Q: The target is the tail assembly chaperone E/41/14-like protein from Flavobacteriales.

Target sequence: MANLEAKKDTKKQVSQEVIERVGGVERLQRIELPLDDDGNDFIEVIVCIPTRATMGEYLKYNNVNPAKAQDILVKNCLLTDKEQVLADDALFLTCVSALAELIPIRQKVIKKY

Starting minibinder sequence: SRKRRRLQENIREARRVVVEKGMDEIFIEQLDSIGRRAAEAQTSKELRFTAINLKVVARFLMSQLADDPDAARRLRPLAQ

A: Every structure and binding outcome here comes from computation rather than experimental measurement.

Q: With the starting binder as the template, what does Arg59→Ile in its third helix do?

A: Predicted affinity falls sharply. Arg59 lies against target Ala100, Glu101, Ile103 and Ile105 and hydrogen-bonds to the backbone of Glu101 and Ile103. Isoleucine loses those bonds and the Ile105 contact, although binder Glu29 gains a hydrogen bond to target Asn63. The lost contacts need not be the cause: a short side chain that branches near the backbone may simply fit poorly here.

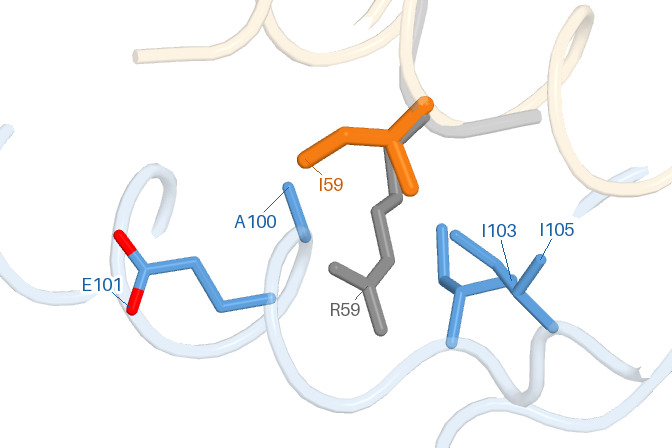
Arg59→Ile near target Ala100, Glu101, Ile103 and Ile105, with the old side chain gray, the new one orange and target residues blue. The close-ups each come from a single predicted structure, whose polar contacts are dashed; the discussion ignores those that don't recur across predictions.

Q: What about Ile52→Leu, in the same helix?

A: This design scores below the template. Isoleucine rests against target Leu93 and Val96, while leucine keeps Leu93 but trades Val96 for Ser97. The two side chains are equal in size, so shape probably matters, with isoleucine better matched to this hydrophobic patch.

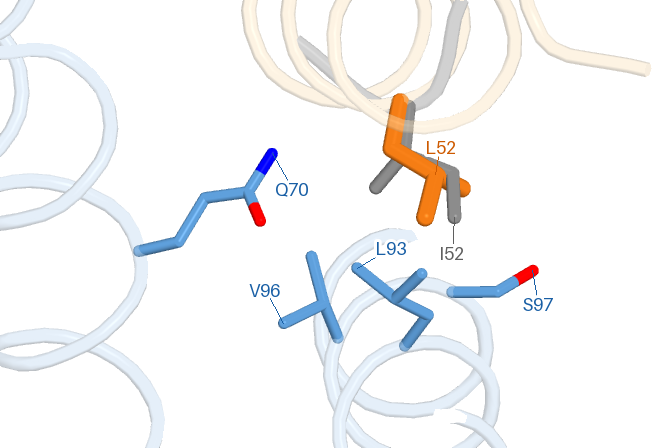
Ile52→Leu beside target Leu93, Val96 and Ser97.

Q: How does Arg48→Ser fare, a turn earlier?

A: The modelled interface deteriorates. Arg48 lies along target Leu93 and hydrogen-bonds to Thr94, whereas serine makes no lasting contact. It seems too short to supply either arginine's nonpolar stem or the reach of its polar tip.

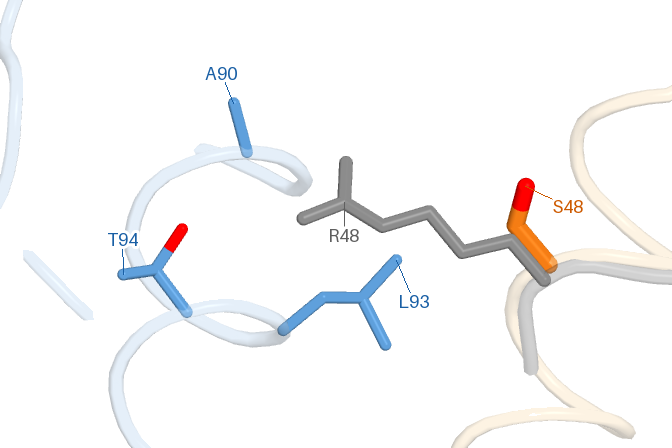
Arg48→Ser with target Ala90, Leu93 and Thr94.

Q: And Lys55→Asn, also in the third helix?

A: It ranks far lower than the template. Lys55 forms a salt bridge with target Glu101, hydrogen-bonds to Ser97 and touches Ala100. Asparagine holds none of these, which suggests that polarity cannot stand in for lysine's length and positive charge.

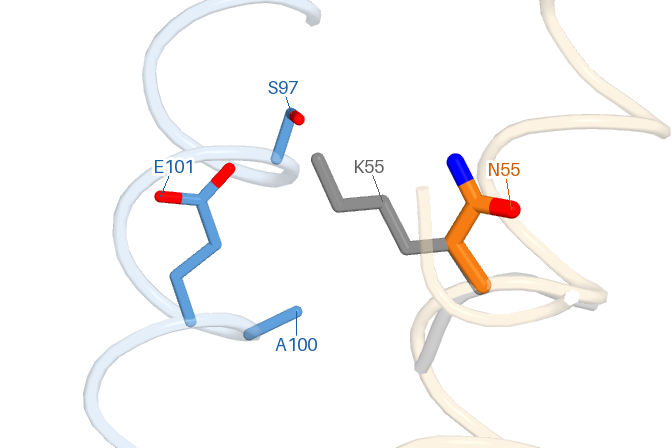
Lys55→Asn facing target Ser97, Ala100 and Glu101.

Q: What happens with Ser63→Leu, toward that helix's end?

A: Predicted affinity drops steeply. Serine only grazes the target loop at Ile103, Pro104 and Ile105. Leucine also just brushes these, along with target Arg52, while binder Asp67 loses its hydrogen bond to the backbone of target Lys108. The extra bulk may disturb the loop's placement, though the contacts hardly explain so large a drop.

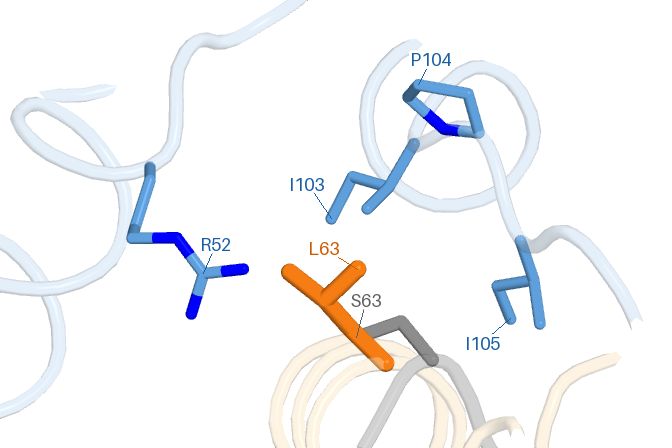
Ser63→Leu near target Arg52, Ile103, Pro104 and Ile105.

Q: In the binder's second helix, what does Ser33→Gly do?

A: The modelled interface improves, and this design becomes the template. Serine touches target Asn63 and hydrogen-bonds to its backbone, while glycine scarcely reaches it. However, the backbone of binder Glu29 now bonds to Asn63, and binder Ile52 adds contact with target Ser97. Removing the side chain may let the surfaces settle together, despite glycine's usual cost in a helix.

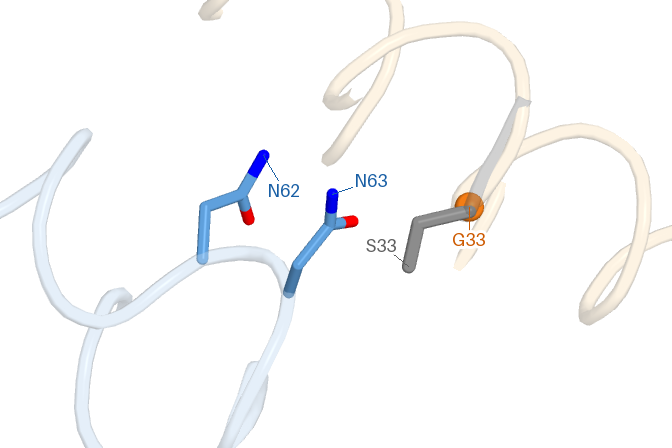
Ser33→Gly next to target Asn62 and Asn63.

Q: How does Asn53→Thr, in the third helix, compare with that template?

A: It scores about level and is not kept. In the template, Asn53 hydrogen-bonds to target Tyr58 and Asn62; threonine bonds to Gln70 instead. Binder Phe49 loses its backbone bond to Gln70, and binder Ile52 its contact with target Ser97. One small polar residue apparently can replace another here.

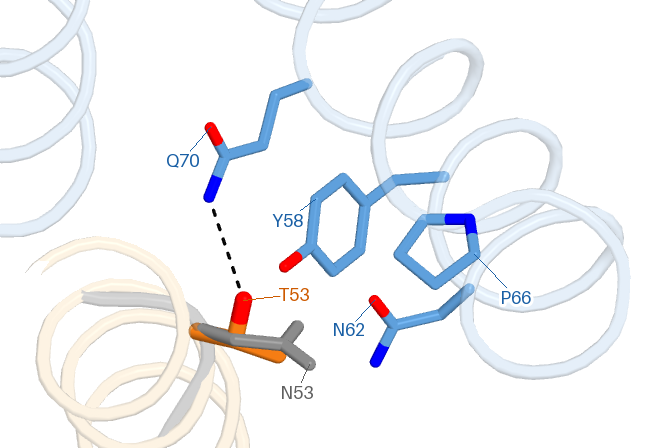
Asn53→Thr among target Tyr58, Asn62, Pro66 and Gln70.

Q: And Asn53→Met?

A: That design scores far below the template. Methionine touches target Pro66 but makes none of asparagine's hydrogen bonds. Binder Arg37 loses its bond to the backbone of target Asn62, Phe49 its bond to target Gln70, and Val56 its contact with target Leu73, although binder Ser63 gains a bond to the backbone of target Pro104. A long nonpolar side chain probably disrupts this polar site.

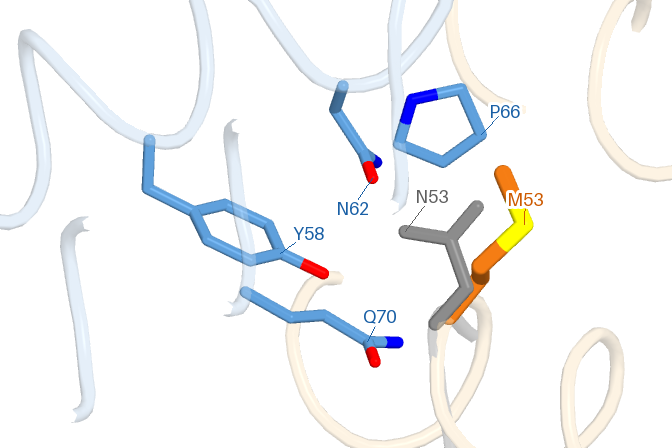
Asn53→Met among target Tyr58, Asn62, Pro66 and Gln70.

Q: Back at binder position 55, what comes of Lys55→Leu?

A: Predicted affinity falls. Leucine still touches target Ser97 but cannot hydrogen-bond to it or form the salt bridge with Glu101, and binder Ile52 loses contact with Ser97. Together with the asparagine result, this points to a need for lysine's charged tip.

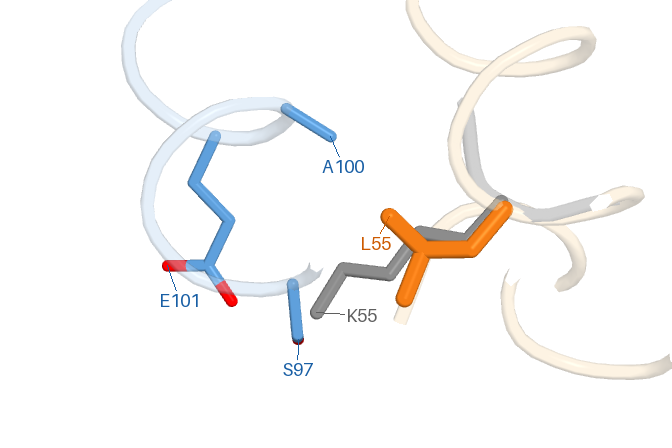
Lys55→Leu opposite target Ser97, Ala100 and Glu101.

Q: What does Gln30→Val do in the second helix?

A: It ranks higher and joins Gly33 in the template. Glutamine hydrogen-bonds to target Asn62 and the backbone of Leu59; valine gives up those bonds but still rests on both residues. Binder Phe27 gains contact with Leu59 and binder Arg37 gains a bond to Asn62, while binder Asn53 loses its bond to Asn62 and Lys55 its packing against target Ser97. A compact hydrophobic group may suit the surface around Leu59 better.

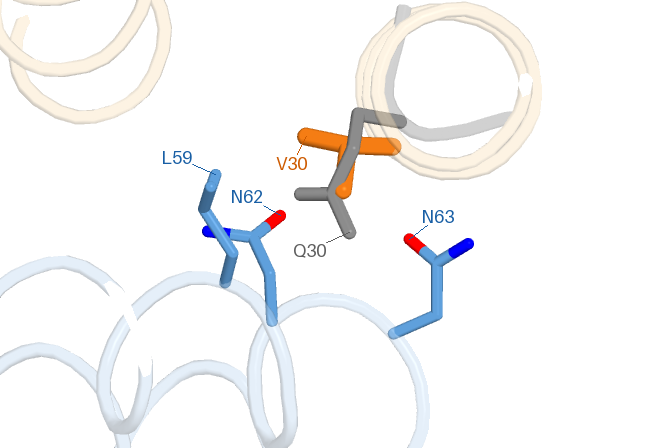
Gln30→Val beside target Leu59, Asn62 and Asn63.

Q: What about Val56→Asn, midway along the third helix?

A: The design ranks far lower. Val56 sits against target Tyr58, Leu73 and Ala100, a largely hydrophobic surface. With asparagine, the binder cannot be placed reliably on the target, so its contacts are unknown. A likely cause is the cost of burying an amide without suitable partners.

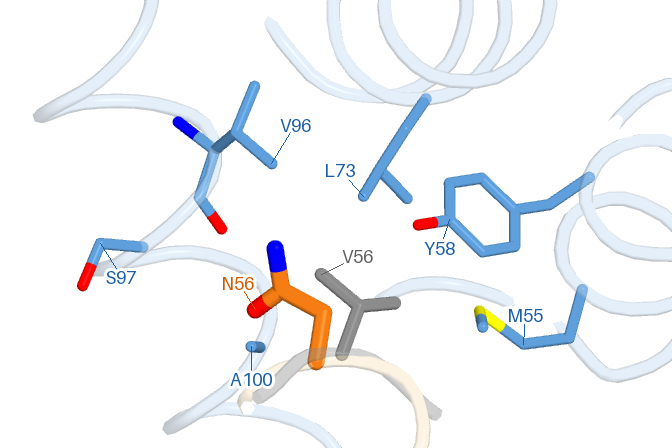
Val56→Asn, overlaid on the template's pose, near target Tyr58, Leu73 and Ala100.

Q: How does Asn53→Asp turn out?

A: Predicted affinity rises, so the template now carries Gln30→Val + Ser33→Gly + Asn53→Asp. In the preceding template, asparagine hydrogen-bonds only to target Tyr58, while aspartate engages both Tyr58 and Gln70. Binder Arg48 also gains a bond to target Thr94, Phe49 a contact with target Leu93, and Ser63 a bond to the backbone of target Pro104. A similarly sized group with two accepting oxygens seems well suited to these donors.

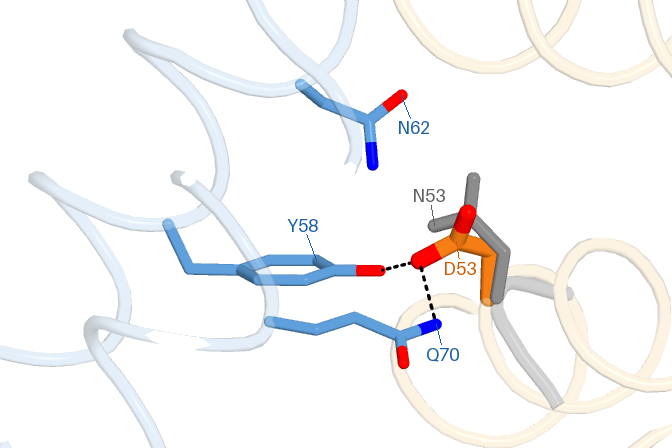
Asn53→Asp with target Tyr58, Asn62 and Gln70.

Q: On this template, what does Arg59→Met do?

A: Predicted affinity is essentially unchanged, and arginine stays. Methionine keeps target Ala100 and Glu101 but loses Ile103, Ile105 and the backbone hydrogen bonds. Binder Ser63 loses its bond to target Pro104, though it and binder Ala66 now touch Ile105. Arginine's bonds thus look dispensable, and isoleucine's trouble on the starting template more likely reflects shape.

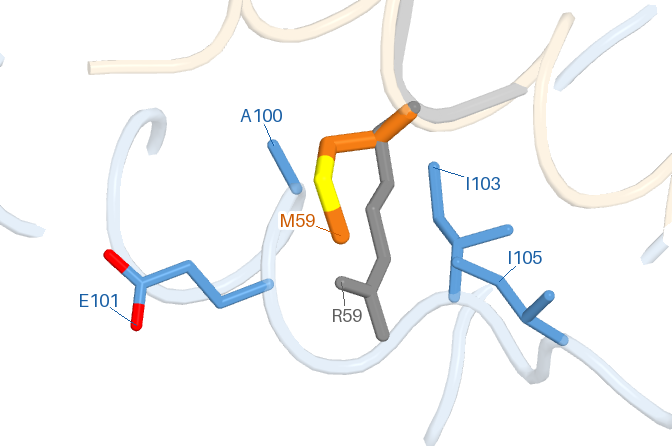
Arg59→Met near target Ala100, Glu101, Ile103 and Ile105.

Q: And Met62→Ser, a turn further along?

A: The two designs rank about the same, and the template stands. Both side chains touch target Ile105, and with serine, binder Asp53 and Lys55 add contacts with target Gln70 and Ala100, respectively. Methionine's bulk appears unnecessary here.

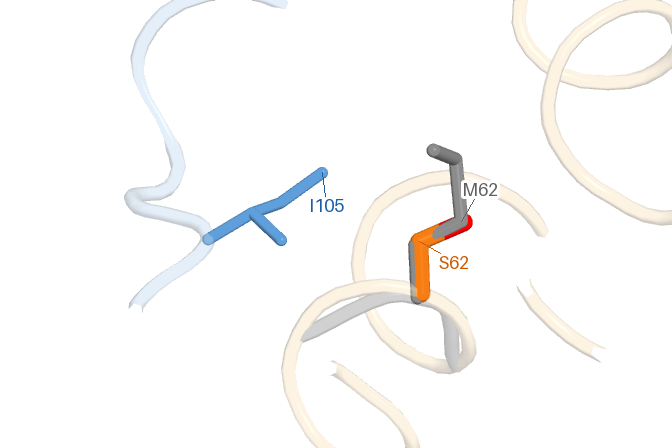
Met62→Ser beside target Ile105.

Q: Where does Arg59→Lys rank?

A: Roughly level with the template, so it is not carried forward. Lysine touches target Ala100 and forms a salt bridge with Glu101 in place of arginine's backbone bonds. Binder Ala66 picks up target Ile105 and Arg106, while binder Arg37 loses a bond to target Asn63. Arginine, methionine and lysine share a long, flexible stem, which may be what this position needs.

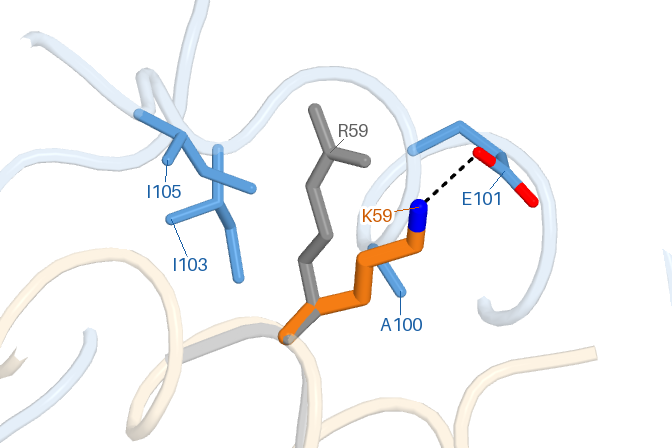
Arg59→Lys near target Ala100, Glu101, Ile103 and Ile105.

Q: What of Asp67→Asn, in the loop after the third helix?

A: The modelled interface holds steady, and the template keeps aspartate. Asparagine loses the salt bridge with target Lys108, retains the hydrogen bond to its backbone and leans on Gln107 instead. The charge pair seems to add little, perhaps because water competes for it.

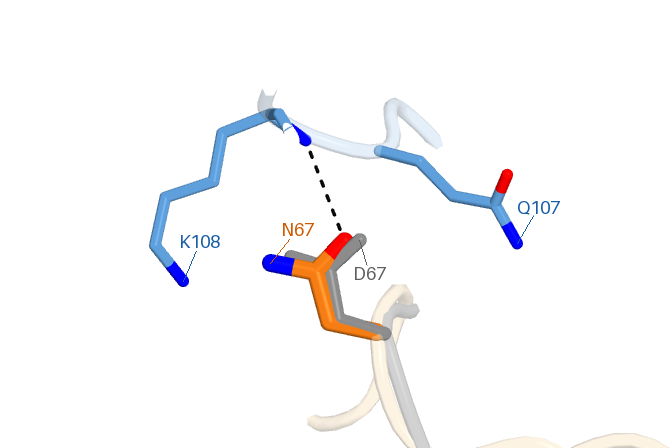
Asp67→Asn alongside target Gln107 and Lys108.

Q: What does Lys45→Glu do, early in the third helix?

A: It scores about the same and is not adopted. Lysine forms a salt bridge with target Asp89, whereas glutamate only skims Asp89 and Leu93, and binder Asp53 adds contact with target Gln70. Tolerance of a reversed charge suggests that this bridge contributes little.

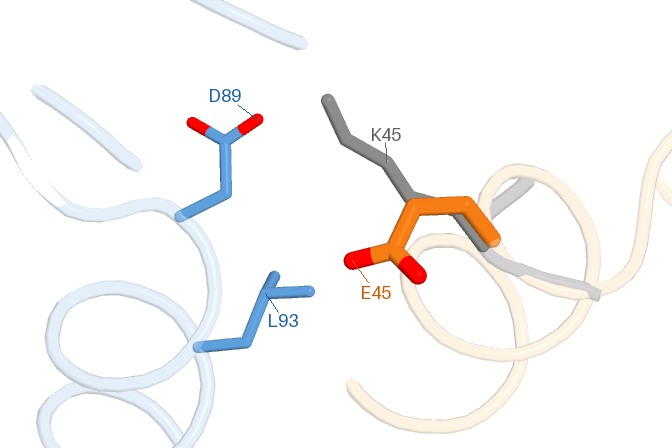
Lys45→Glu near target Asp89 and Leu93.

Q: How does Glu29→Val fare in the second helix?

A: The modelled interface deteriorates. Valine touches target Asn63 but lacks the hydrogen bond that Glu29 makes to it through its own backbone. Binder Arg37 and Arg48 lose bonds to target Asn63 and Thr94, respectively, and binder Phe49 trades target Pro66 for Asp89 and Phe92. Since the original bond uses the backbone, valine may act by shifting the helix.

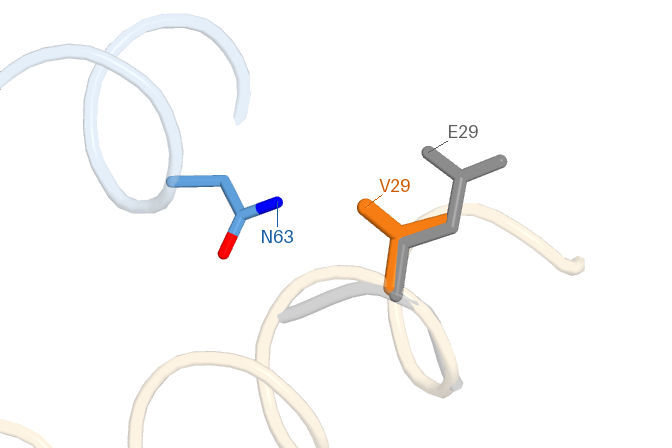
Glu29→Val next to target Asn63.

Q: And Phe27→Tyr, in the same helix?

A: Predicted affinity stays about where it is, and phenylalanine remains. Either ring rests on target Leu59, and the added hydroxyl finds no partner on the target. New contacts from binder Asp53 to target Gln70 and binder Lys55 to target Ala100 bring no clear benefit.

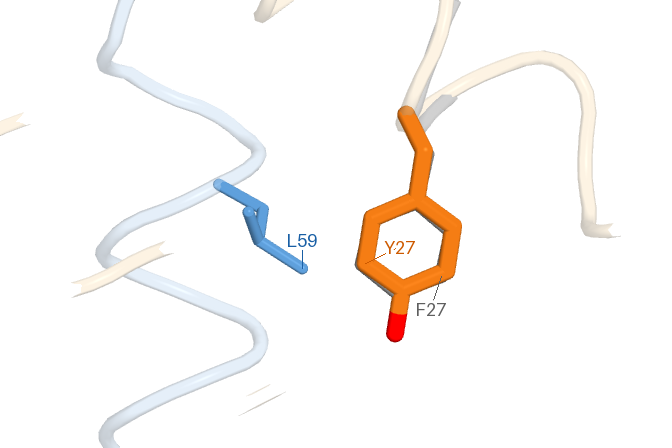
Phe27→Tyr against target Leu59.

Q: Which design ranks highest overall?

A: The template with Gln30→Val + Ser33→Gly + Asn53→Asp. It scores far above the starting binder, and its interface is predicted with confidence.

Its sequence: SRKRRRLQENIREARRVVVEKGMDEIFIEVLDGIGRRAAEAQTSKELRFTAIDLKVVARFLMSQLADDPDAARRLRPLAQ

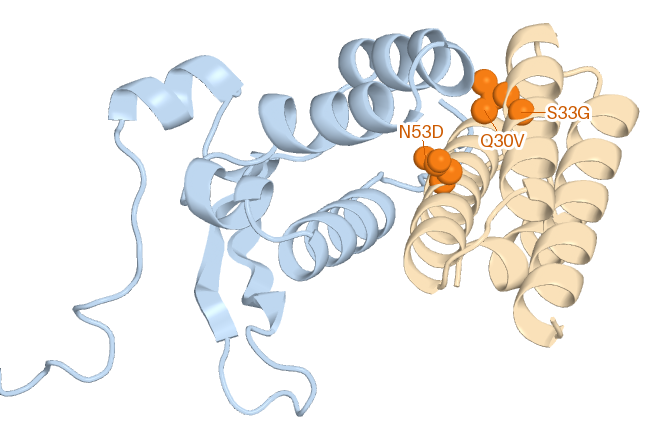
The whole complex, with the target pale blue, the binder pale orange and the substitutions Gln30→Val + Ser33→Gly + Asn53→Asp as orange spheres.

Q: What does this target want from a binder?

A: The predictions favor a third helix with a closely fitted hydrophobic center: Ile52 against target Leu93 and Val96, and Val56 against target Tyr58, Leu73 and Ala100. Binder Phe49 and Phe60 extend that surface, though no substitution tests them. Position 53 favors a small polar residue, preferably aspartate, bonding to target Tyr58 and Gln70. Alongside, the binder benefits from Arg48 reaching target Thr94, Lys55 pairing with target Glu101, and a long, flexible side chain at 59, charged or not.

In the second helix, the predictions favor valine at 30, glycine at 33 and glutamate over valine at 29, with either phenylalanine or tyrosine at 27. The salt bridges from binder positions 45 and 67 and the bulk at 62 each appear optional. The changes to avoid, as modelled, are short side chains at 48 or 55, loss of charge at 55, leucine at 52 or 63, a long nonpolar residue at 53, a polar amide at 56 and isoleucine at 59.